# Substitutions in a minibinder against a HicB family antitoxin

The target was a bacterial type II toxin-antitoxin system HicB family antitoxin, or possibly one domain of it.

Target sequence: MASTMQLTAIIEREGAEYISICPELDIASQGATIEKACDNLQEAIELFFETADSSEIATRLHDEVFVTRVEVAVGRDLCRLLGDHGFEVVGSVAATRSCRSGQQAPP

Starting binder sequence: SPGFFAVAKKVWRLLKAGKKDEARKVMEENPDFLRIFNLIDAGDTGQFRPSVARSQQERVDKLLKLLN

Here is the predicted structure of the unmutated complex.
Amino acid sequence: MASTMQLTAIIEREGAEYISICPELDIASQGATIEKACDNLQEAIELFFETADSSEIATRLHDEVFVTRVEVAVGRDLCRLLGDHGFEVVGSVAATRSCRSGQQAPP
Amino acid sequence: SPGFFAVAKKVWRLLKAGKKDEARKVMEENPDFLRIFNLIDAGDTGQFRPSVARSQQERVDKLLKLLN
């Protein structure tokens, strides 16, 4: 009986394209849109499962993946540079605007 | 047009079924796939992010093993 499972997709913009990464399997793809990058990643993951033997799967599979934020200390000059690129200061450190683990869309 | 890994899946299924000539025909019918396949096989991957190229390379290696 066929089942579906959910794996993590991390998307980042790179120039005119989007890069998609599945951290559970360390597989990456890309596309011109977020939707296409996700679709291509899905195809890559499905192909991996169809072509890999159990040893390859066991070696690659990370059972649990957590995506979170970390606070880092940066100097004032770097903090200013990061702010110009859309990062926010959290206390004395800069933070990214990327979605947190478990968020699929902005609140 | 179908994406690289979607075509690779079709090629893989044909190769596993022993239909090597049909697999080569599918590759030839998909020029975007064939272009990328040949770039990866030649190691000419500068246009791809390294992680993407690695994922492509790993599956190309599986296909080549059955194509040879």

All structures and binding outcomes described here were computed, and none was measured experimentally.

## 1. Arg13Lys

Under the substitution Arg13Lys, predicted affinity moved downward relative to the template (the best design so far, here the starting binder). Binder Arg13, in helix 1, had formed a salt bridge with target Glu50, whereas lysine only grazed that residue. Positive charge alone therefore seemed insufficient, perhaps because lysine lacks arginine's reach and broad guanidinium group.

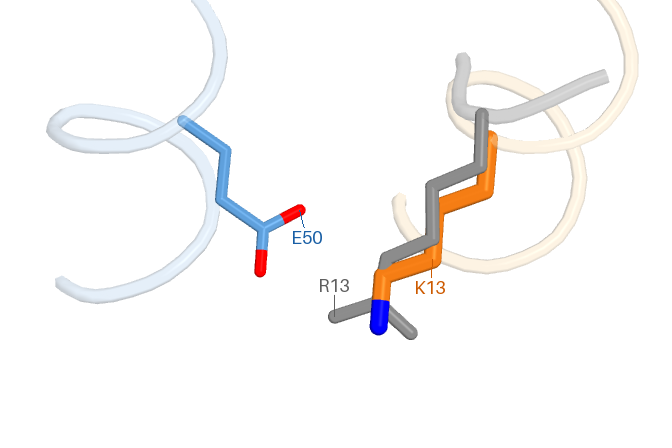
Arg13Lys beside target Glu50, with the old side chain in gray, the new one in orange and the target in blue. Dashes in these pictures mark polar contacts in a single prediction; a bond that most other predictions lack is treated as absent in the text.

## 2. Trp12Tyr and Glu58Tyr

This mutant combined Trp12Tyr and Glu58Tyr, and predicted binding held. Binder Tyr12 kept tryptophan's packing against target Leu47 and Thr51 and added Glu50. In helix 4, Tyr58 exchanged a salt bridge with target Arg60 for contact with target Phe48 and a hydrogen bond to Glu56. Binder Arg59 lost its own interactions with those last residues, so gains and losses may have cancelled. The template was retained.

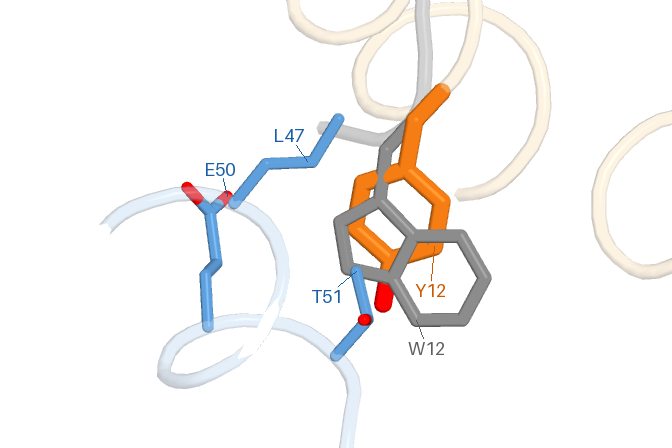
Trp12Tyr with target Leu47, Glu50 and Thr51.

## 3. Phe5Val

Under Phe5Val, modelled binding to the target was far worse. Binder Phe5, in helix 1, had rested against Glu43 and Ala44 of a target helix, and the mutant could not be placed reliably. Valine probably covered that surface poorly, and its β-branching also tends to disfavor helices.

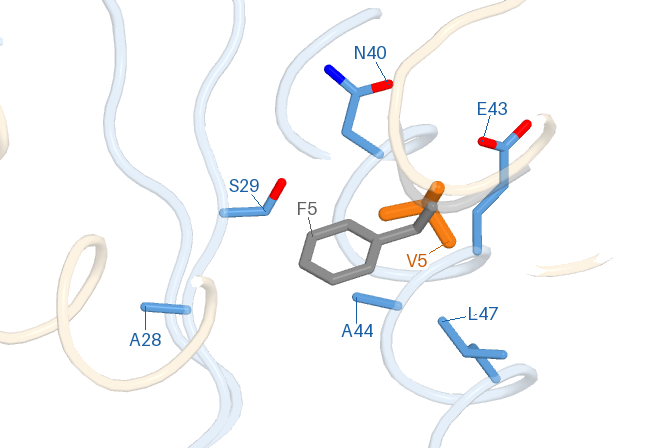
Phe5Val near target Glu43, Ala44 and Leu47.

## 4. Phe5Met, Arg13His and Phe48Ser

With Phe5Met, Arg13His and Phe48Ser, computed affinity fell sharply. No dependable complex emerged. The mutant lacked both the ring that had met target Glu43 and Ala44 and the arginine paired with target Glu50, while binder Phe48, in a loop, had made no lasting target contact. The loss could not be assigned to any single substitution.

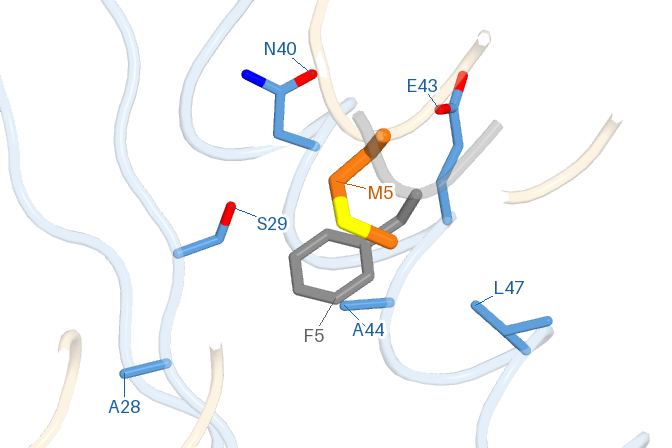
Phe5Met near target Glu43, Ala44 and Leu47.

## 5. Val52Ile, Arg54His and Lys62Trp

Val52Ile, Arg54His and Lys62Trp were examined together: predicted binding worsened greatly. In the template, these helix 4 positions had supplied packing against target strand residues Ala28, Ser29 and Gln30, a salt bridge with target Asp26, and a salt bridge with target Glu56, respectively. Added bulk or lost charge pairing could have been responsible, but the mutant's placement was too uncertain to tell.

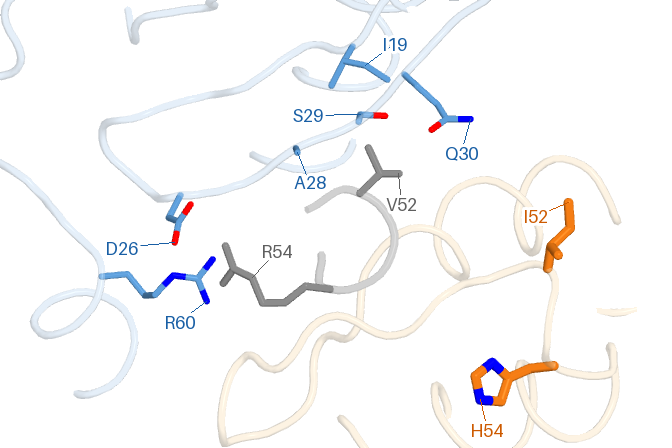
Val52Ile and Arg54His, laid onto the template's pose, near target Asp26, Ala28, Ser29 and Gln30.

## 6. Arg49His

Under Arg49His, binding to the target was predicted to be better. Binder Arg49, in a loop, had formed salt bridges with target Glu12 and Glu14 and lain against Ile19. Histidine kept only the packing, so the contacts did not explain the gain, although exposed salt bridges often contribute little. This mutant became the template.

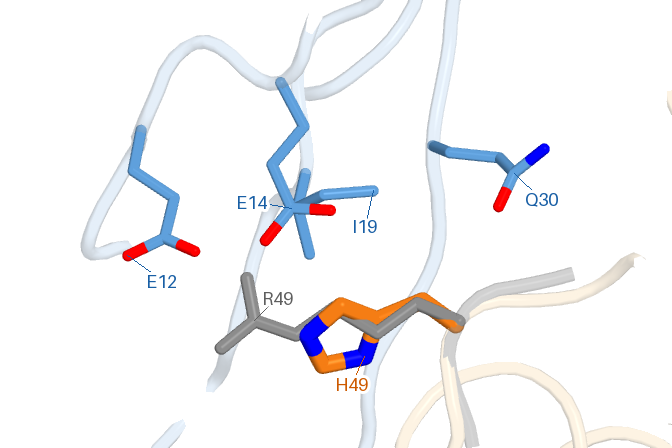
Arg49His with target Glu12, Glu14, Ile19 and Gln30.

## 7. Gln56Phe

Under Gln56Phe, the binder's expected affinity did not move appreciably. Neither side chain at this helix 4 position engaged the target persistently. Elsewhere, binder Phe5 gained packing with target Leu47, and binder Lys62 lost packing with target Thr51. The template stayed as it was.

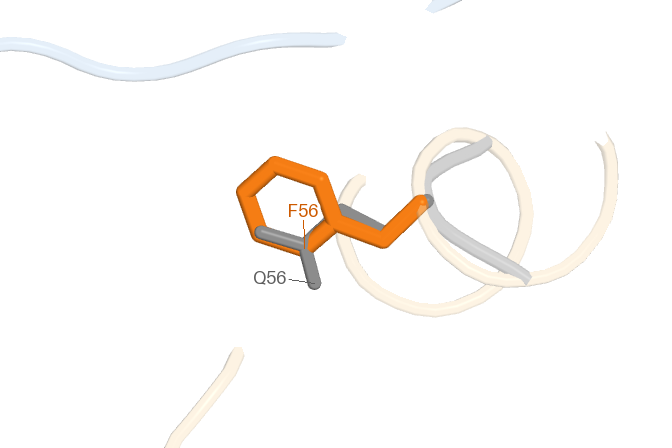
Gln56Phe, with no target residue close enough to be drawn.

## 8. Phe5Ala, Ala6Pro and Arg59Tyr

The next mutant carried Phe5Ala, Ala6Pro and Arg59Tyr, and modelled binding worsened. Binder Ala5 touched target Glu43 and Leu47 but gave up Ser29 and Ala44. Binder Pro6 still met target Glu43, although proline can strain a helix. Binder Tyr59 stayed against target Leu47 and Phe48 and hydrogen-bonded to the Ala44 backbone, but lacked arginine's polar links to target Thr51 and Glu56. The individual effects were not separable.

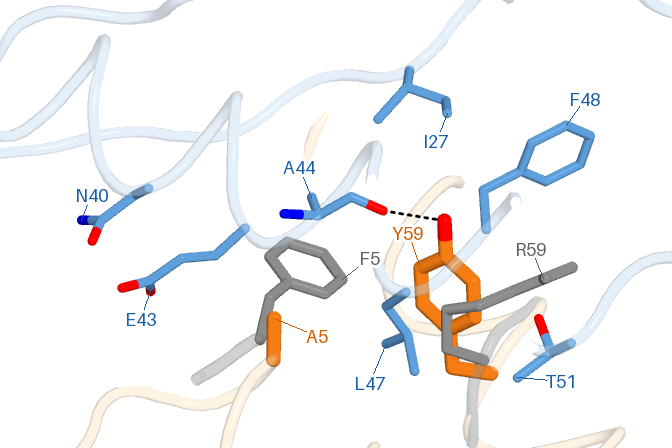
Arg59Tyr and Phe5Ala with target Glu43, Ala44, Leu47, Phe48 and Thr51.

## 9. Phe5Thr

Under Phe5Thr, predicted binding was much worse. The ring that had covered target Ser29, Glu43 and Ala44 was gone, and no trustworthy binding mode remained. Threonine is β-branched like valine, and because the alanine-containing mutant had kept a defined complex, branching may have compounded the loss of the ring.

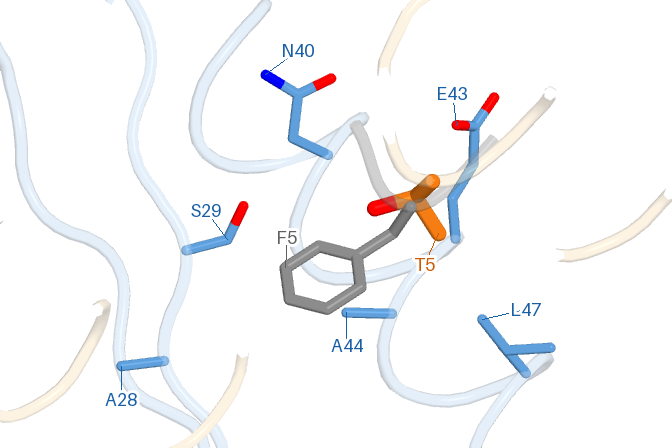
Phe5Thr near target Ser29, Glu43, Ala44 and Leu47.

## 10. Glu58Asp

With Glu58Asp, computed affinity stayed about level. The shorter acid preserved the salt bridge with target Arg60, suggesting that this pairing tolerated a change in reach. The substitution was not carried forward.

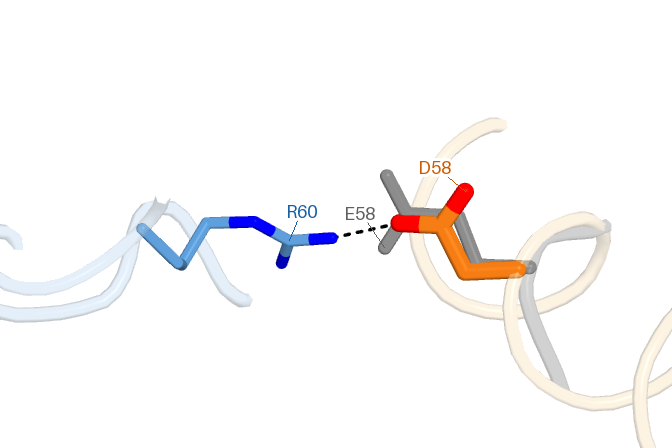
Glu58Asp beside target Arg60.

## 11. Val52Gln and Arg59Glu

Val52Gln and Arg59Glu were assessed jointly: predicted binding worsened severely. Binder Val52 had nestled against target Ile19, Ala28, Ser29 and Gln30, and binder Arg59 had paired with target Glu56. A polar amide may have suited the strand surface poorly, and glutamate may have repelled target Glu56, but no reliable structure was available to distinguish these explanations.

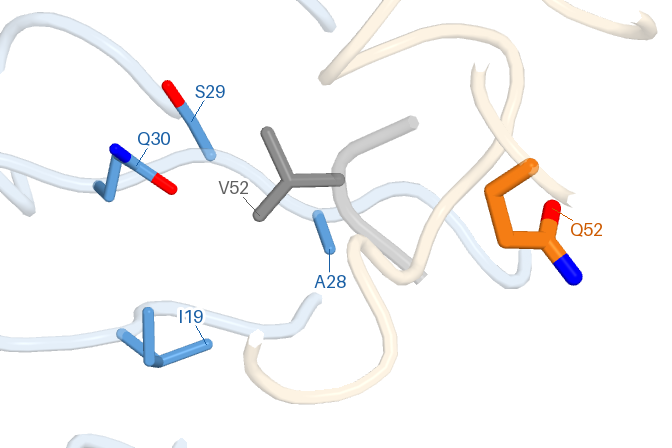
Val52Gln, superimposed on the template's pose, with target Ile19, Ala28, Ser29 and Gln30.

## 12. Ala6Lys and Ala8Tyr

Under Ala6Lys and Ala8Tyr, modelled binding was essentially unaffected. In helix 1, binder Tyr8 packed against target Leu47, which alanine had only brushed, while binder Lys6 lost alanine's contact with target Glu43. Binder Lys9 also lost its salt bridges with target Glu43 and Glu46, possibly offsetting the new packing. Neither substitution was kept.

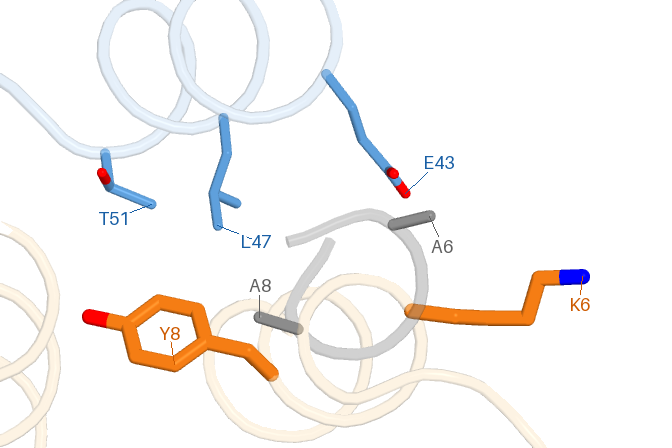
Ala8Tyr and Ala6Lys with target Glu43, Leu47 and Thr51.

## 13. Arg13His

Under Arg13His, predicted affinity declined. The salt bridge with target Glu50 became a hydrogen bond, plausibly a weaker link because histidine is short and mostly neutral. Binder Lys9 gained a salt bridge with target Glu50 but lost that with Glu43, and binder Arg59 disengaged from target Phe48 and Glu56.

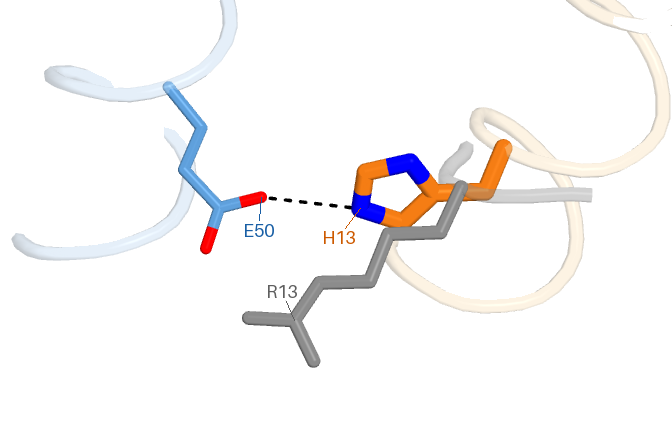
Arg13His beside target Glu50.

## 14. Glu58Met and Arg59Ile

This mutant paired Glu58Met with Arg59Ile, and computed binding improved. Binder Met58 replaced the salt bridge to target Arg60 with packing against target Phe48 and Arg60. Binder Ile59 retained only target Leu47 among arginine's partners, and the hydrogen bond from binder Lys62 moved from the backbone of target Thr51 to its side chain. Nonpolar residues probably suited the target's Leu47 and Phe48 patch, although neither substitution was tested alone. Both entered the template.

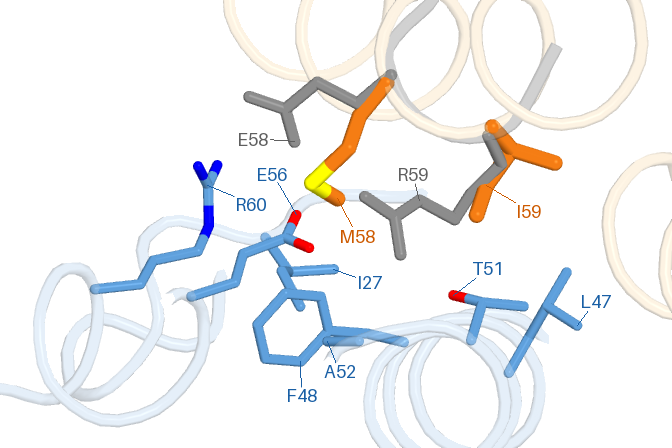
Arg59Ile and Glu58Met with target Leu47, Phe48, Thr51, Glu56 and Arg60.

## 15. Ala6Arg, Lys9Arg and Gln56Phe

Under Ala6Arg, Lys9Arg and Gln56Phe, predicted binding was better. Binder Arg6 packed and formed a salt bridge with target Glu43, which alanine had scarcely reached. Binder Arg9 kept lysine's interactions with target Glu46 and Leu47 but not Glu43. Binder Phe56 again made no lasting contact and had been neutral alone, so the arginines were the likelier source of the gain. All three substitutions were carried forward.

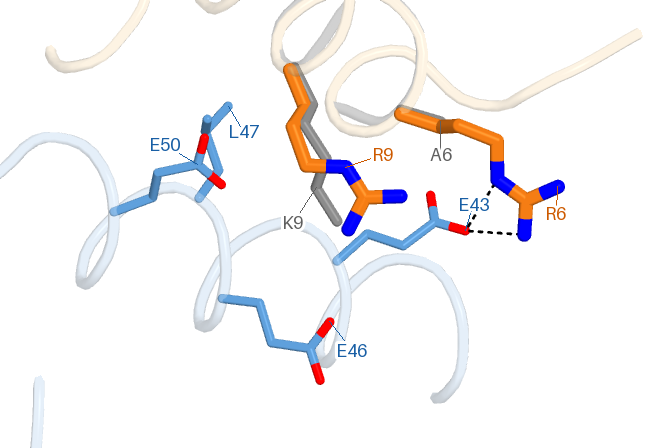
Lys9Arg and Ala6Arg with target Glu43, Glu46, Leu47 and Glu50.

## 16. Arg13Val

With Arg13Val, expected affinity hardly moved. Valine lost the salt bridge and only skimmed target Glu50, while binder Arg9 gave up its bridge to target Glu46 and packed against Glu50. Since lysine and histidine had been unfavorable in earlier templates, the newer interface may have depended less on binder Arg13. The template was unchanged.

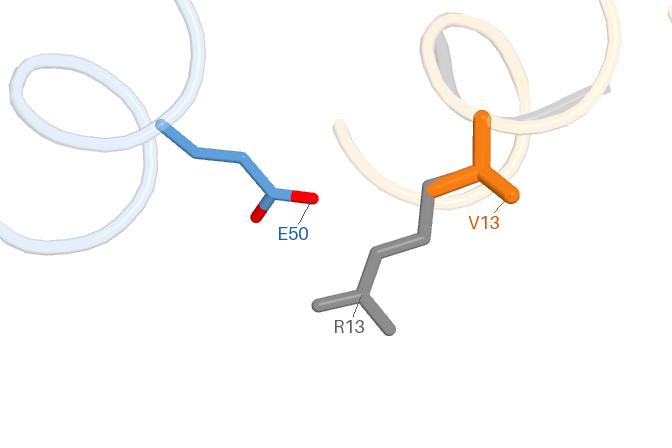
Arg13Val beside target Glu50.

## 17. Phe5His, Arg6His and Ser55Val

Phe5His, Arg6His and Ser55Val were introduced together: modelled binding worsened greatly. Binder His5 kept the ring contacts with target Glu43, Ala44 and Leu47, though with a more polar ring. Binder His6 traded the salt bridge with target Glu43 for a hydrogen bond from its own backbone. In helix 4, Val55 touched target Ile27 but could not replace serine's hydrogen bond to the target Ala28 backbone. Any of these changes could have contributed.

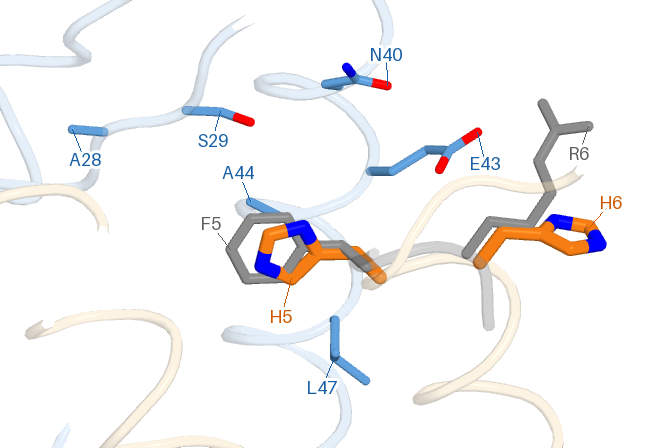
Phe5His and Arg6His near target Glu43, Ala44 and Leu47.

## 18. Ala8Arg

Under Ala8Arg, predicted binding was far worse. Binder Ala8 had lightly touched target Leu47, and the mutant yielded no credible complex. Tyrosine had been tolerated here alongside Ala6Lys, which suggested that charge beside the nonpolar leucine mattered more than size.

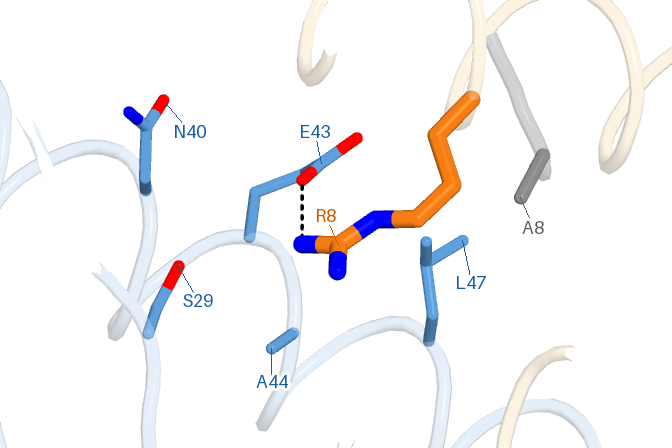
Ala8Arg near target Glu43, Ala44 and Leu47.

## The final design and the target's preferences

Mutant 15 was the best design overall and was predicted to bind far better than the starting binder. It carried Ala6Arg, Lys9Arg, Arg49His, Gln56Phe, Glu58Met and Arg59Ile, and its interface was modelled with confidence.

Final binder sequence: SPGFFRVARKVWRLLKAGKKDEARKVMEENPDFLRIFNLIDAGDTGQFHPSVARSFQMIVDKLLKLLN

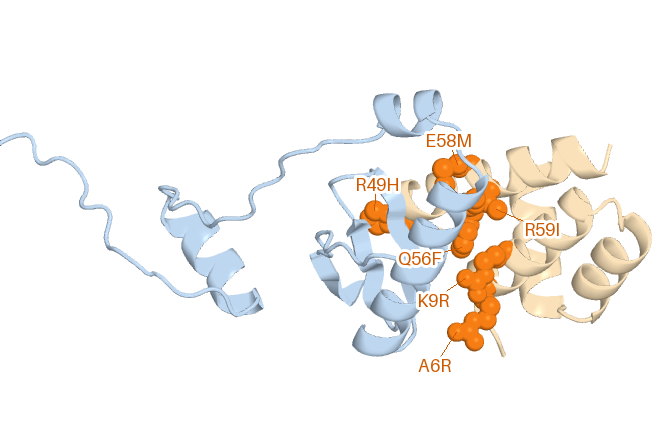
The whole final complex, with the target in pale blue, the binder in pale orange and side chains that differ from the start as orange spheres.

In binder helix 1, the predictions favored phenylalanine at position 5 against target Glu43, Ala44 and Leu47, and an aromatic residue at 12 near target Thr51. Arginines at 6, 9 and 13 matched target Glu43, Glu46 and Glu50, although valine was tolerated at 13 in the final template. Histidine was preferred to arginine at loop position 49, where it finally lay against target Ile19 and hydrogen-bonded to Glu12.

In binder helix 4, the favored arrangement placed nonpolar Met58 and Ile59 on target Phe48 and Leu47. It also retained compact Val52 on the target strands, the Ser55 hydroxyl at the target Ala28 backbone, and basic Arg54 and Lys62 opposite target Asp26 and Glu56. These retained residues were changed only in combinations, all strongly unfavorable, so their individual importance remained uncertain. The predictions argued most clearly against valine or threonine at binder position 5 and arginine at position 8.